The target is LSm1 from Neoptera, an Sm-like protein of a family involved in RNA processing. The site spans a largely nonpolar patch of its beta sheet, bordered by charged side chains, loops and short helices.

Target sequence: MNILPGTASLLEELDKKLMVLLRDGRTLIGYLRSVDQFANIVLHRTIERIHVGKEYGDIPRGIFIVRGENVVLLGEIDRDKERDLPLTEVSVDDILDAQRREQELKQDQKRLINKTLKERGLSYIPDMGHDDMF

The starting binder is an antibody Fv: VH: QVQLQQSGPRLVRPSQTLSLTCAISGDSVTSSRSVWSWIRQSPSRGLEWLGRTWFYGEWFNYYAVSVKSRITVNPDTSRNQFTLQLNSVTPEDTALYYCARSSVGRGSGLYFDYWGQGTLVTVSS VL: QSALTQPASVSGSPGQSITISCTGTSSDVRSLNFVSWYQQHPDKAPKVLLYDVSKRASGVSSRFSGSKSGNTASLTISGLQAEDQADYHCSSLSLNEGEVFGGGTKLTVL

Backbone model:
Amino acid sequence: MNILPGTASLLEELDKKLMVLLRDGRTLIGYLRSVDQFANIVLHRTIERIHVGKEYGDIPRGIFIVRGENVVLLGEIDRDKERDLPLTEVSVDDILDAQRREQELKQDQKRLINKTLKERGLSYIPDMGHDDMF
Amino acid sequence: QVQLQQSGPRLVRPSQTLSLTCAISGDSVTSSRSVWSWIRQSPSRGLEWLGRTWFYGEWFNYYAVSVKSRITVNPDTSRNQFTLQLNSVTPEDTALYYCARSSVGRGSGLYFDYWGQGTLVTVSS
Amino acid sequence: QSALTQPASVSGSPGQSITISCTGTSSDVRSLNFVSWYQQHPDKAPKVLLYDVSKRASGVSSRFSGSKSGNTASLTISGLQAEDQADYHCSSLSLNEGEVFGGGTKLTVL
Repeated sequence: MNILPGTASLLEELDKKLMVLLRDGRTLIGYLRSVDQFANIVLHRTIERIHVGKEYGDIPRGIFIVRGENVVLLGEIDRDKERDLPLTEVSVDDILDAQRREQELKQDQKRLINKTLKERGLSYIPDMGHDDMF
Repeated sequence: QVQLQQSGPRLVRPSQTLSLTCAISGDSVTSSRSVWSWIRQSPSRGLEWLGRTWFYGEWFNYYAVSVKSRITVNPDTSRNQFTLQLNSVTPEDTALYYCARSSVGRGSGLYFDYWGQGTLVTVSS
Repeated sequence: QSALTQPASVSGSPGQSITISCTGTSSDVRSLNFVSWYQQHPDKAPKVLLYDVSKRASGVSSRFSGSKSGNTASLTISGLQAEDQADYHCSSLSLNEGEVFGGGTKLTVL
């Protein structure tokens, strides 16, 4: 089987624990099982990590297939770096509730900004920058 | 606003370790919204991304294949900075070194929105 | 060789429009979804102009625009001005190498 040039270096990462950030903002952490000739990535023992403020929670996802075109950021866990940061793991239900609450606050702020601009006869013209995380 | 201030030696001898520091103001090295990279520039190779470190529940890194065996990018949370360590340097590592930030956002790719001022490092006997 | 190919130089007269190309191989097609463009004046750090192919960074003039067709991204500068004389770099994600930059394009304003 011929391995396409763009995928040869990624094969060195087989069975390593990776973080993959997707275009839609989801973060996957899992072990690299395979990479195909189209750069589709298969992860196993995969979690989706949600991070809100100083809390995080992990949703089990099992075997997860990622199309290479949806990858924004890729990297390995650094097992030698400090793990005692001031973050608290919470349950899946709690982190989903926290995420929903954060999203609601952002939508309320967005509505207030648009209302204020409209009252002054202005239009909101999105300026460049990354969207804020939820 | 975010500012990146670089420091480190400008002359390093072959076989030694190149160490550079990037101090961050206006953001945190532990921000889950930020990714911290080192990039270098030389006349022969142009801009060359070397590696990144970032925090998202845990610390993660990724390194360019060309330097992977020799590079470490380390955060320093107490000083709000991150460092480049490149071992066993040769004259081919002579370059202008930049630190840079990328922001993590929904629906967007990463791009380098803030850069340090640059540090010219010469590797020579 | 870089996985992103740019012309070594382009030139134009004040007031004209110019286009700089950035071409990836077919194995890099997905990296062109996140192409970014940087302007670099002599002795200065690069400055981001565009990201995600066509989105302008904060404070960047609307004279700078971006597009993509197939495996080629393009930066277009309309209403060319003397201060646009600089080096221009494209960049994109590479699954194997992390991030890659094109070789750069020197723009000369005649």

Numbering runs sequentially along each chain, and residues with no heavy-chain or light-chain label belong to the target. Every structure and every change in binding described here is predicted, not measured.

At the start, heavy-chain CDR-H2 lies across M19, R49, H51 and the stretch from L73 to D78. Light-chain CDR-L3 meets V71, V72 and the helix around G6.

Is light-chain R56V likely to harm binding? No, it is likely neutral. The arginine in CDR-L2 has no lasting contact with the target, and valine only grazes M128, so there seems little to gain or lose. The starting design remains the current lead.

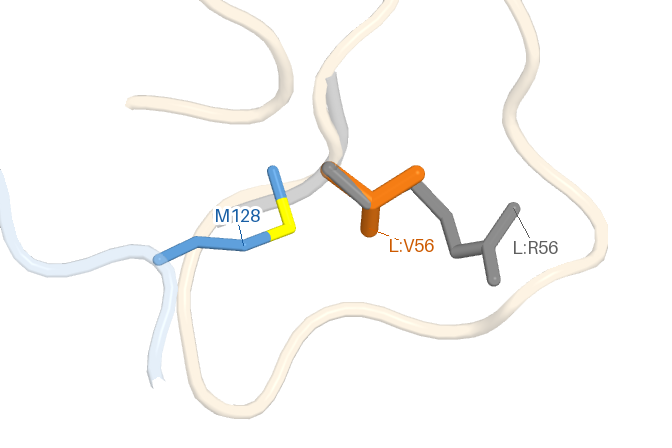
Light-chain R56V is shown near M128, with the old side chain gray, the new one orange and target residues blue. Throughout, dashed lines are the polar contacts of just the one model drawn; the text follows the consensus of the predictions, so the two can differ.

Before we order heavy-chain Y56E together with heavy-chain N61K, should we expect them to hurt binding? Yes, predicted binding suffers badly, and the candidate is dropped. The tyrosine rests against M19, T27, R49 and H51, while the asparagine hydrogen-bonds to D78 and pairs backbones with E76. With both replaced by charged residues, the binder cannot be placed reliably, and this candidate alone cannot divide the blame.

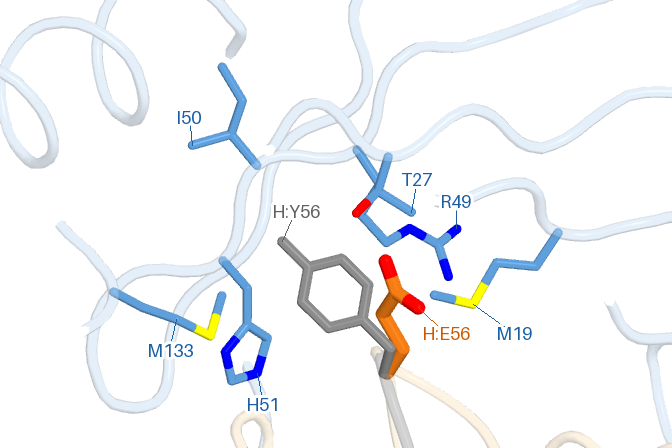
Heavy-chain Y56E is overlaid on the earlier pose beside M19, T27, R49 and H51.

Does heavy-chain F55Y bring a gain in affinity? Yes, predicted affinity improves. Both rings lie against L85 and L87 in a target loop. Tyrosine adds a hydroxyl that may suit this polar rim, though the unchanged contacts do not explain the gain. This candidate becomes the current lead.

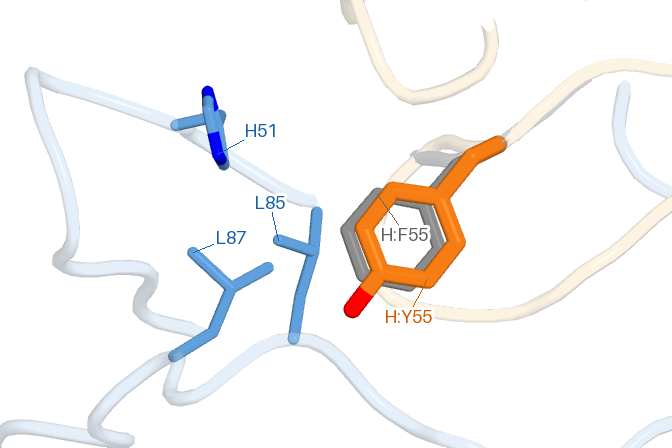
Heavy-chain F55Y is shown with H51, L85 and L87.

Does heavy-chain Y56I impair binding? Yes, modelled binding is impaired, so the edit is left behind. Isoleucine still touches R49 and bonds to it through its own backbone. But it gives up tyrosine's packing on M19, T27 and H51, along with the hydrogen bonds to the backbone of R49 and H51. The shorter side chain apparently leaves this patch poorly covered here.

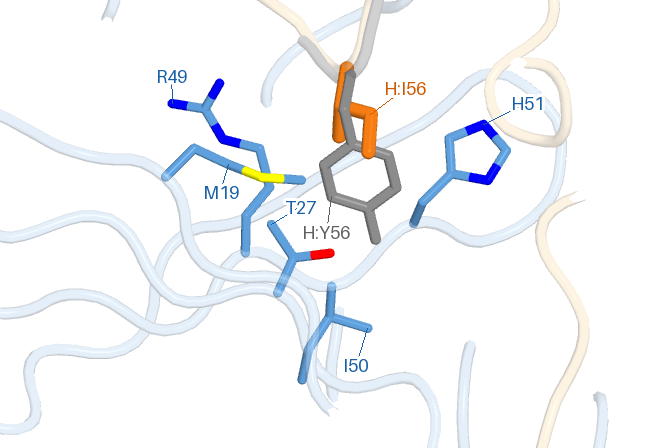
Heavy-chain Y56I is shown with M19, T27, R49 and H51.

Is heavy-chain W54Y likely to make the binder stickier? No, likely less sticky, and the current lead stands. Tryptophan covers M19, L73, L74 and G75 on the sheet. Tyrosine gains a hydrogen bond to the G75 backbone but loses L74. Contacts also appear elsewhere, including a salt bridge from heavy-chain E58 to K17, yet the broader ring seems to be worth more.

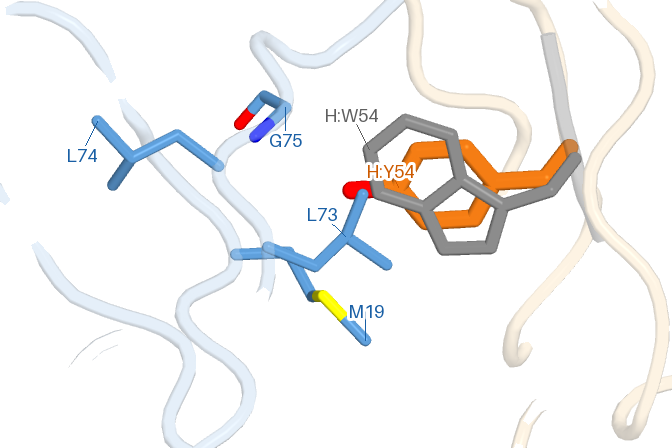
Heavy-chain W54Y is shown against M19, L73, L74 and G75.

Does heavy-chain Y56F favor binding or disfavor it? Neither, the prediction suggests, so tyrosine stays. Phenylalanine keeps the packing on M19, T27, R49 and H51, and its backbone bonds to R49. The hydroxyl therefore looks dispensable, with nonpolar contact probably doing the work.

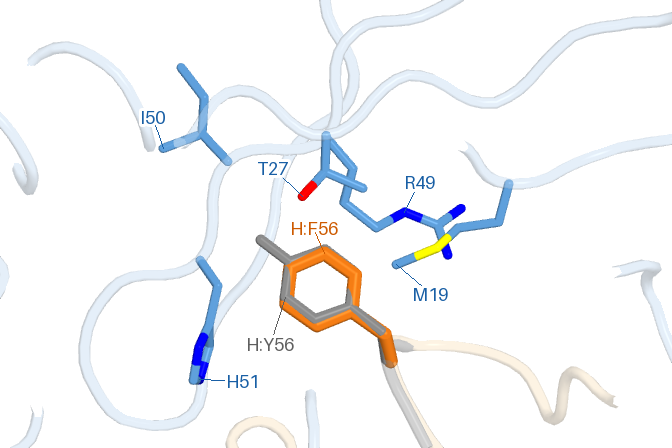
Heavy-chain Y56F is shown among M19, T27, R49 and H51.

Are heavy-chain V104I and light-chain E97M together likely to be harmful? No, they are likely beneficial, and both enter the current lead. In CDR-H3, isoleucine touches L21 just as valine does. In CDR-L3, a glutamate with no stable partner gives way to a methionine that reaches L10, V71 and L74, though neighboring light-chain L95 loses G68 and V71. Covering that greasy patch is a plausible source of the gain, but neither edit is tested alone.

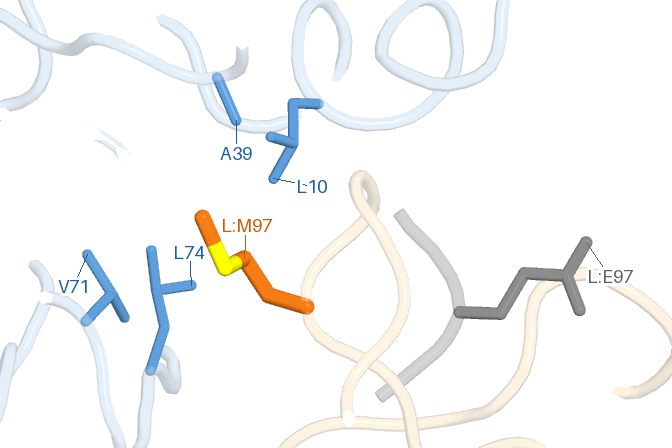
Light-chain E97M is shown near L10, A39, V71 and L74, with the old binder overlaid on the new pose.

Before heavy-chain E58D goes on the order sheet, is it expected to hurt? No, it is actually predicted to help, and it is carried forward. Glutamate forms salt bridges with K17 and R49. The shorter aspartate pairs with R49 and R83, still touching I77, which suggests a better placed charge. Nearby, heavy-chain Y55 gains a hydrogen bond to the L87 backbone, while a few packing contacts elsewhere disappear.

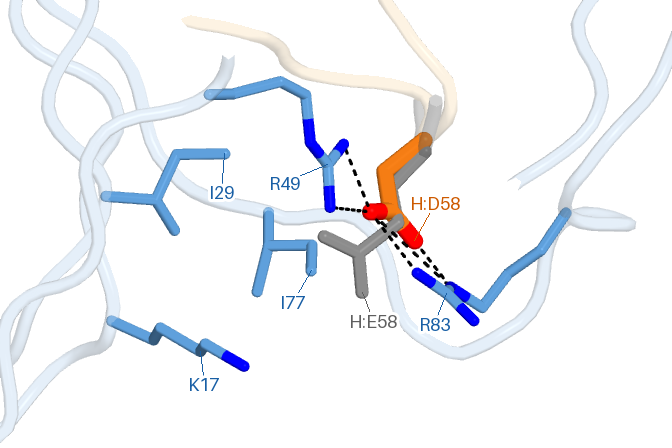
Heavy-chain E58D is shown with K17, R49, I77 and R83.

On this background, is heavy-chain Y56I a gain-of-affinity edit? No, computed affinity is about unchanged, and tyrosine is kept. Isoleucine loses the packing on T27 and R49, but this time holds M19 and H51 as well as the backbone bond to R49. That may be why an edit that was costly earlier is tolerated now.

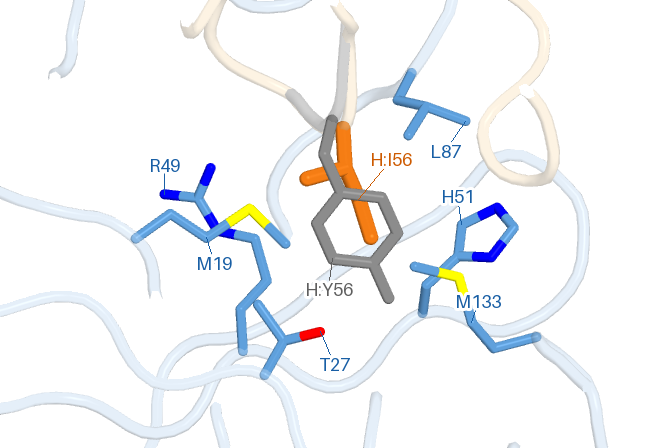
Heavy-chain Y56I is shown beside M19, T27, R49 and H51.

Do heavy-chain V35Y and heavy-chain G57W together impair binding? Yes, predicted binding is severely impaired, and neither is kept. The valine only brushes L73, and the glycine sits lightly by R49, Y56, R83, D84 and L87. Tyrosine now presses on L73 and tryptophan on R49, H51 and L87, but the binder shifts, losing its contacts with P86 and the bond from heavy-chain S32 to H51. The added bulk probably disturbs the fit.

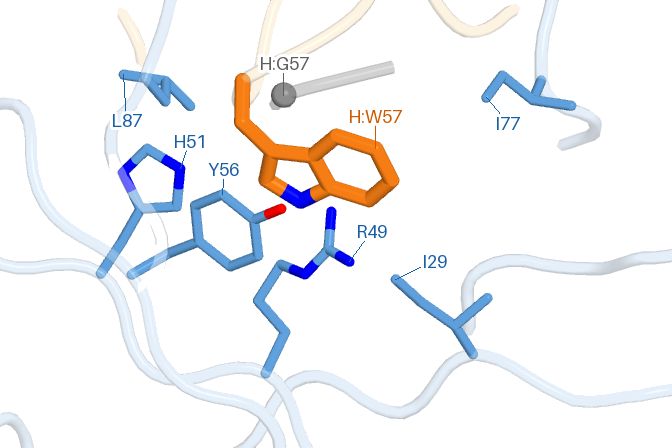
Heavy-chain G57W is shown with R49, H51, Y56 and L87 of the target.

Is heavy-chain Y56E on its own likely to make the binder stickier? No, likely far less sticky, so it is discarded. Tyrosine's contacts with M19, T27, R49 and H51 give way to a complex too uncertain to interpret. Even with R49 close by, a carboxylate seems a poor substitute for nonpolar packing. This edit could by itself account for the earlier result with heavy-chain N61K.

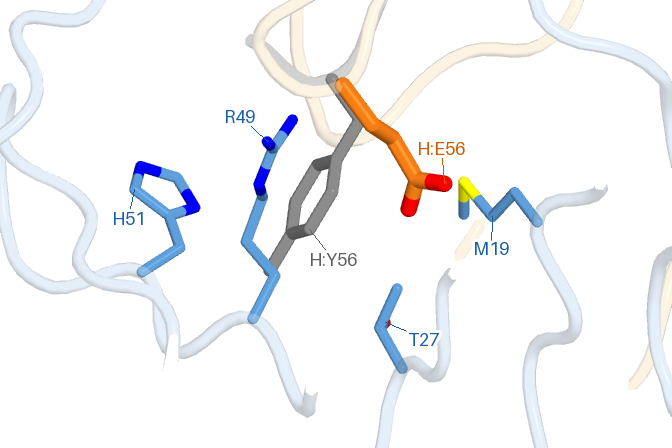
Heavy-chain Y56E is superimposed on the earlier pose with M19, T27, R49 and H51.

Does heavy-chain S32R with heavy-chain G57W favor binding or disfavor it? The pair is predicted to disfavor it strongly, and the current lead holds. Arginine trades serine's hydrogen bond to H51 for contact with F134. Tryptophan lodges against I29, R49 and H51, while heavy-chain Y55 loses its hold on P86 and L87. Both candidates carrying this tryptophan lose P86, which makes it the likely culprit, though it is not isolated.

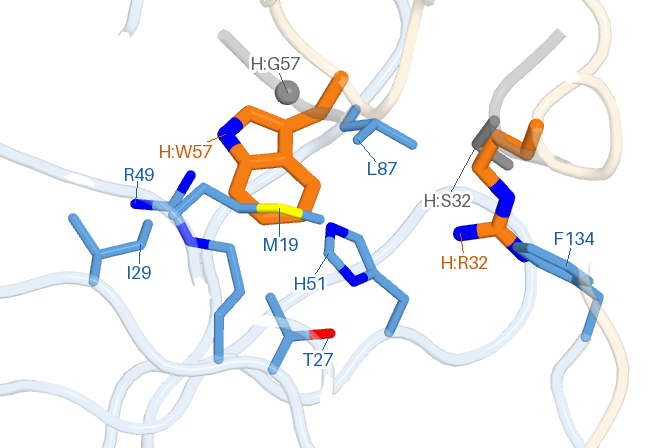
Heavy-chain G57W and S32R are shown with I29, R49, H51, L87 and F134.

Are heavy-chain R106M and light-chain N96S likely to harm binding? No, together they are likely neutral, and neither is adopted. Methionine removes a positive charge near K106 but only skims D24 and G25. Serine, like the asparagine it replaces, hydrogen-bonds with G6 and S9. Relieving the apparent repulsion brings no net benefit in this pairing.

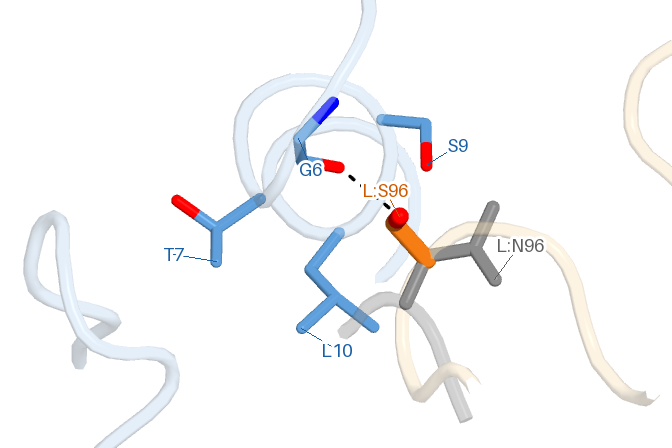
Light-chain N96S is shown with G6, T7, S9 and L10.

Before ordering light-chain R30Y, should we expect binding to suffer? No, the prediction is essentially neutral, so arginine stays. Both side chains in CDR-L1 lie against G68 and E69. Tyrosine adds packing on F38 and moves a hydrogen bond from the backbone of E69 to that of F38, apparently an even trade.

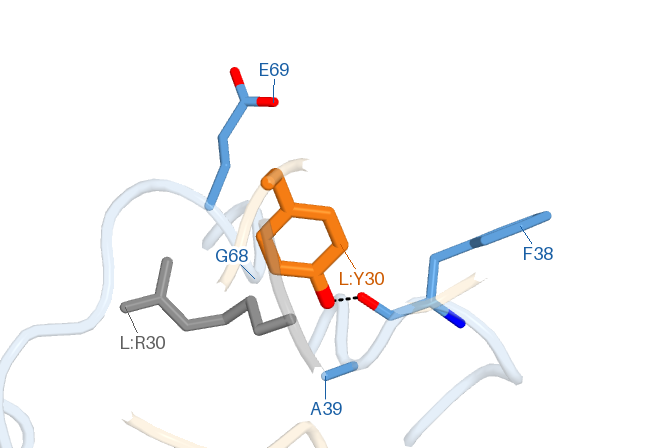
Light-chain R30Y is shown near F38, G68 and E69, with the old binder overlaid on the new pose.

Is heavy-chain G57R a gain-of-affinity edit? No, it reduces predicted affinity and is set aside. Where glycine makes only glancing contact, arginine packs against R49, Y56, R83 and L87, putting its charge beside two target arginines. Contacts with P86 are lost again, so both crowding and repulsion may contribute.

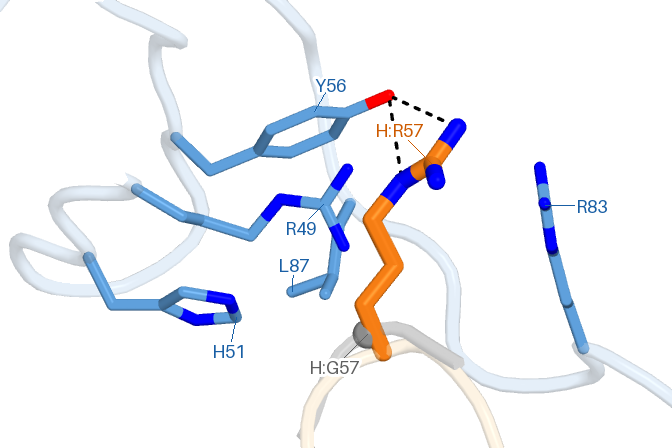
Heavy-chain G57R is shown with R49, Y56, R83 and L87 of the target.

The best design overall carries heavy-chain F55Y, E58D and V104I with light-chain E97M, and is predicted to bind far better than the start.

Its sequence: VH: QVQLQQSGPRLVRPSQTLSLTCAISGDSVTSSRSVWSWIRQSPSRGLEWLGRTWYYGDWFNYYAVSVKSRITVNPDTSRNQFTLQLNSVTPEDTALYYCARSSIGRGSGLYFDYWGQGTLVTVSS VL: QSALTQPASVSGSPGQSITISCTGTSSDVRSLNFVSWYQQHPDKAPKVLLYDVSKRASGVSSRFSGSKSGNTASLTISGLQAEDQADYHCSSLSLNMGEVFGGGTKLTVL

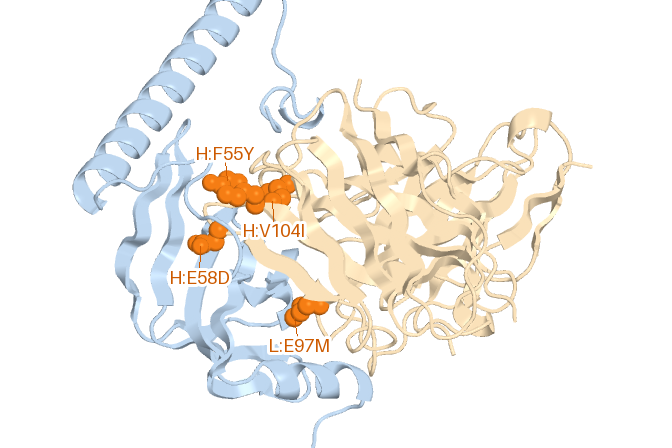
The final complex is shown with the target pale blue, the binder pale orange and the edited side chains as orange spheres.

So what does this target want? The predictions favor an interface carried by heavy-chain CDR-H2. In that loop they prefer tryptophan at 54 over the nonpolar sheet, tyrosine at 55 against L85 to L87, and aspartate at 58 between R49 and R83. Heavy-chain 56 appears to need nonpolar contact with M19 and H51: tyrosine or phenylalanine serves, while isoleucine depends on its surroundings. Heavy-chain I104 on L21 and light-chain M97 on V71 and L74 are favored as a pair.

The predictions argue against glutamate at heavy-chain 56 and against bulk or positive charge at heavy-chain 57, where glycine fares best. Light-chain 30 and 56 tolerate the edits tried, with no predicted gain.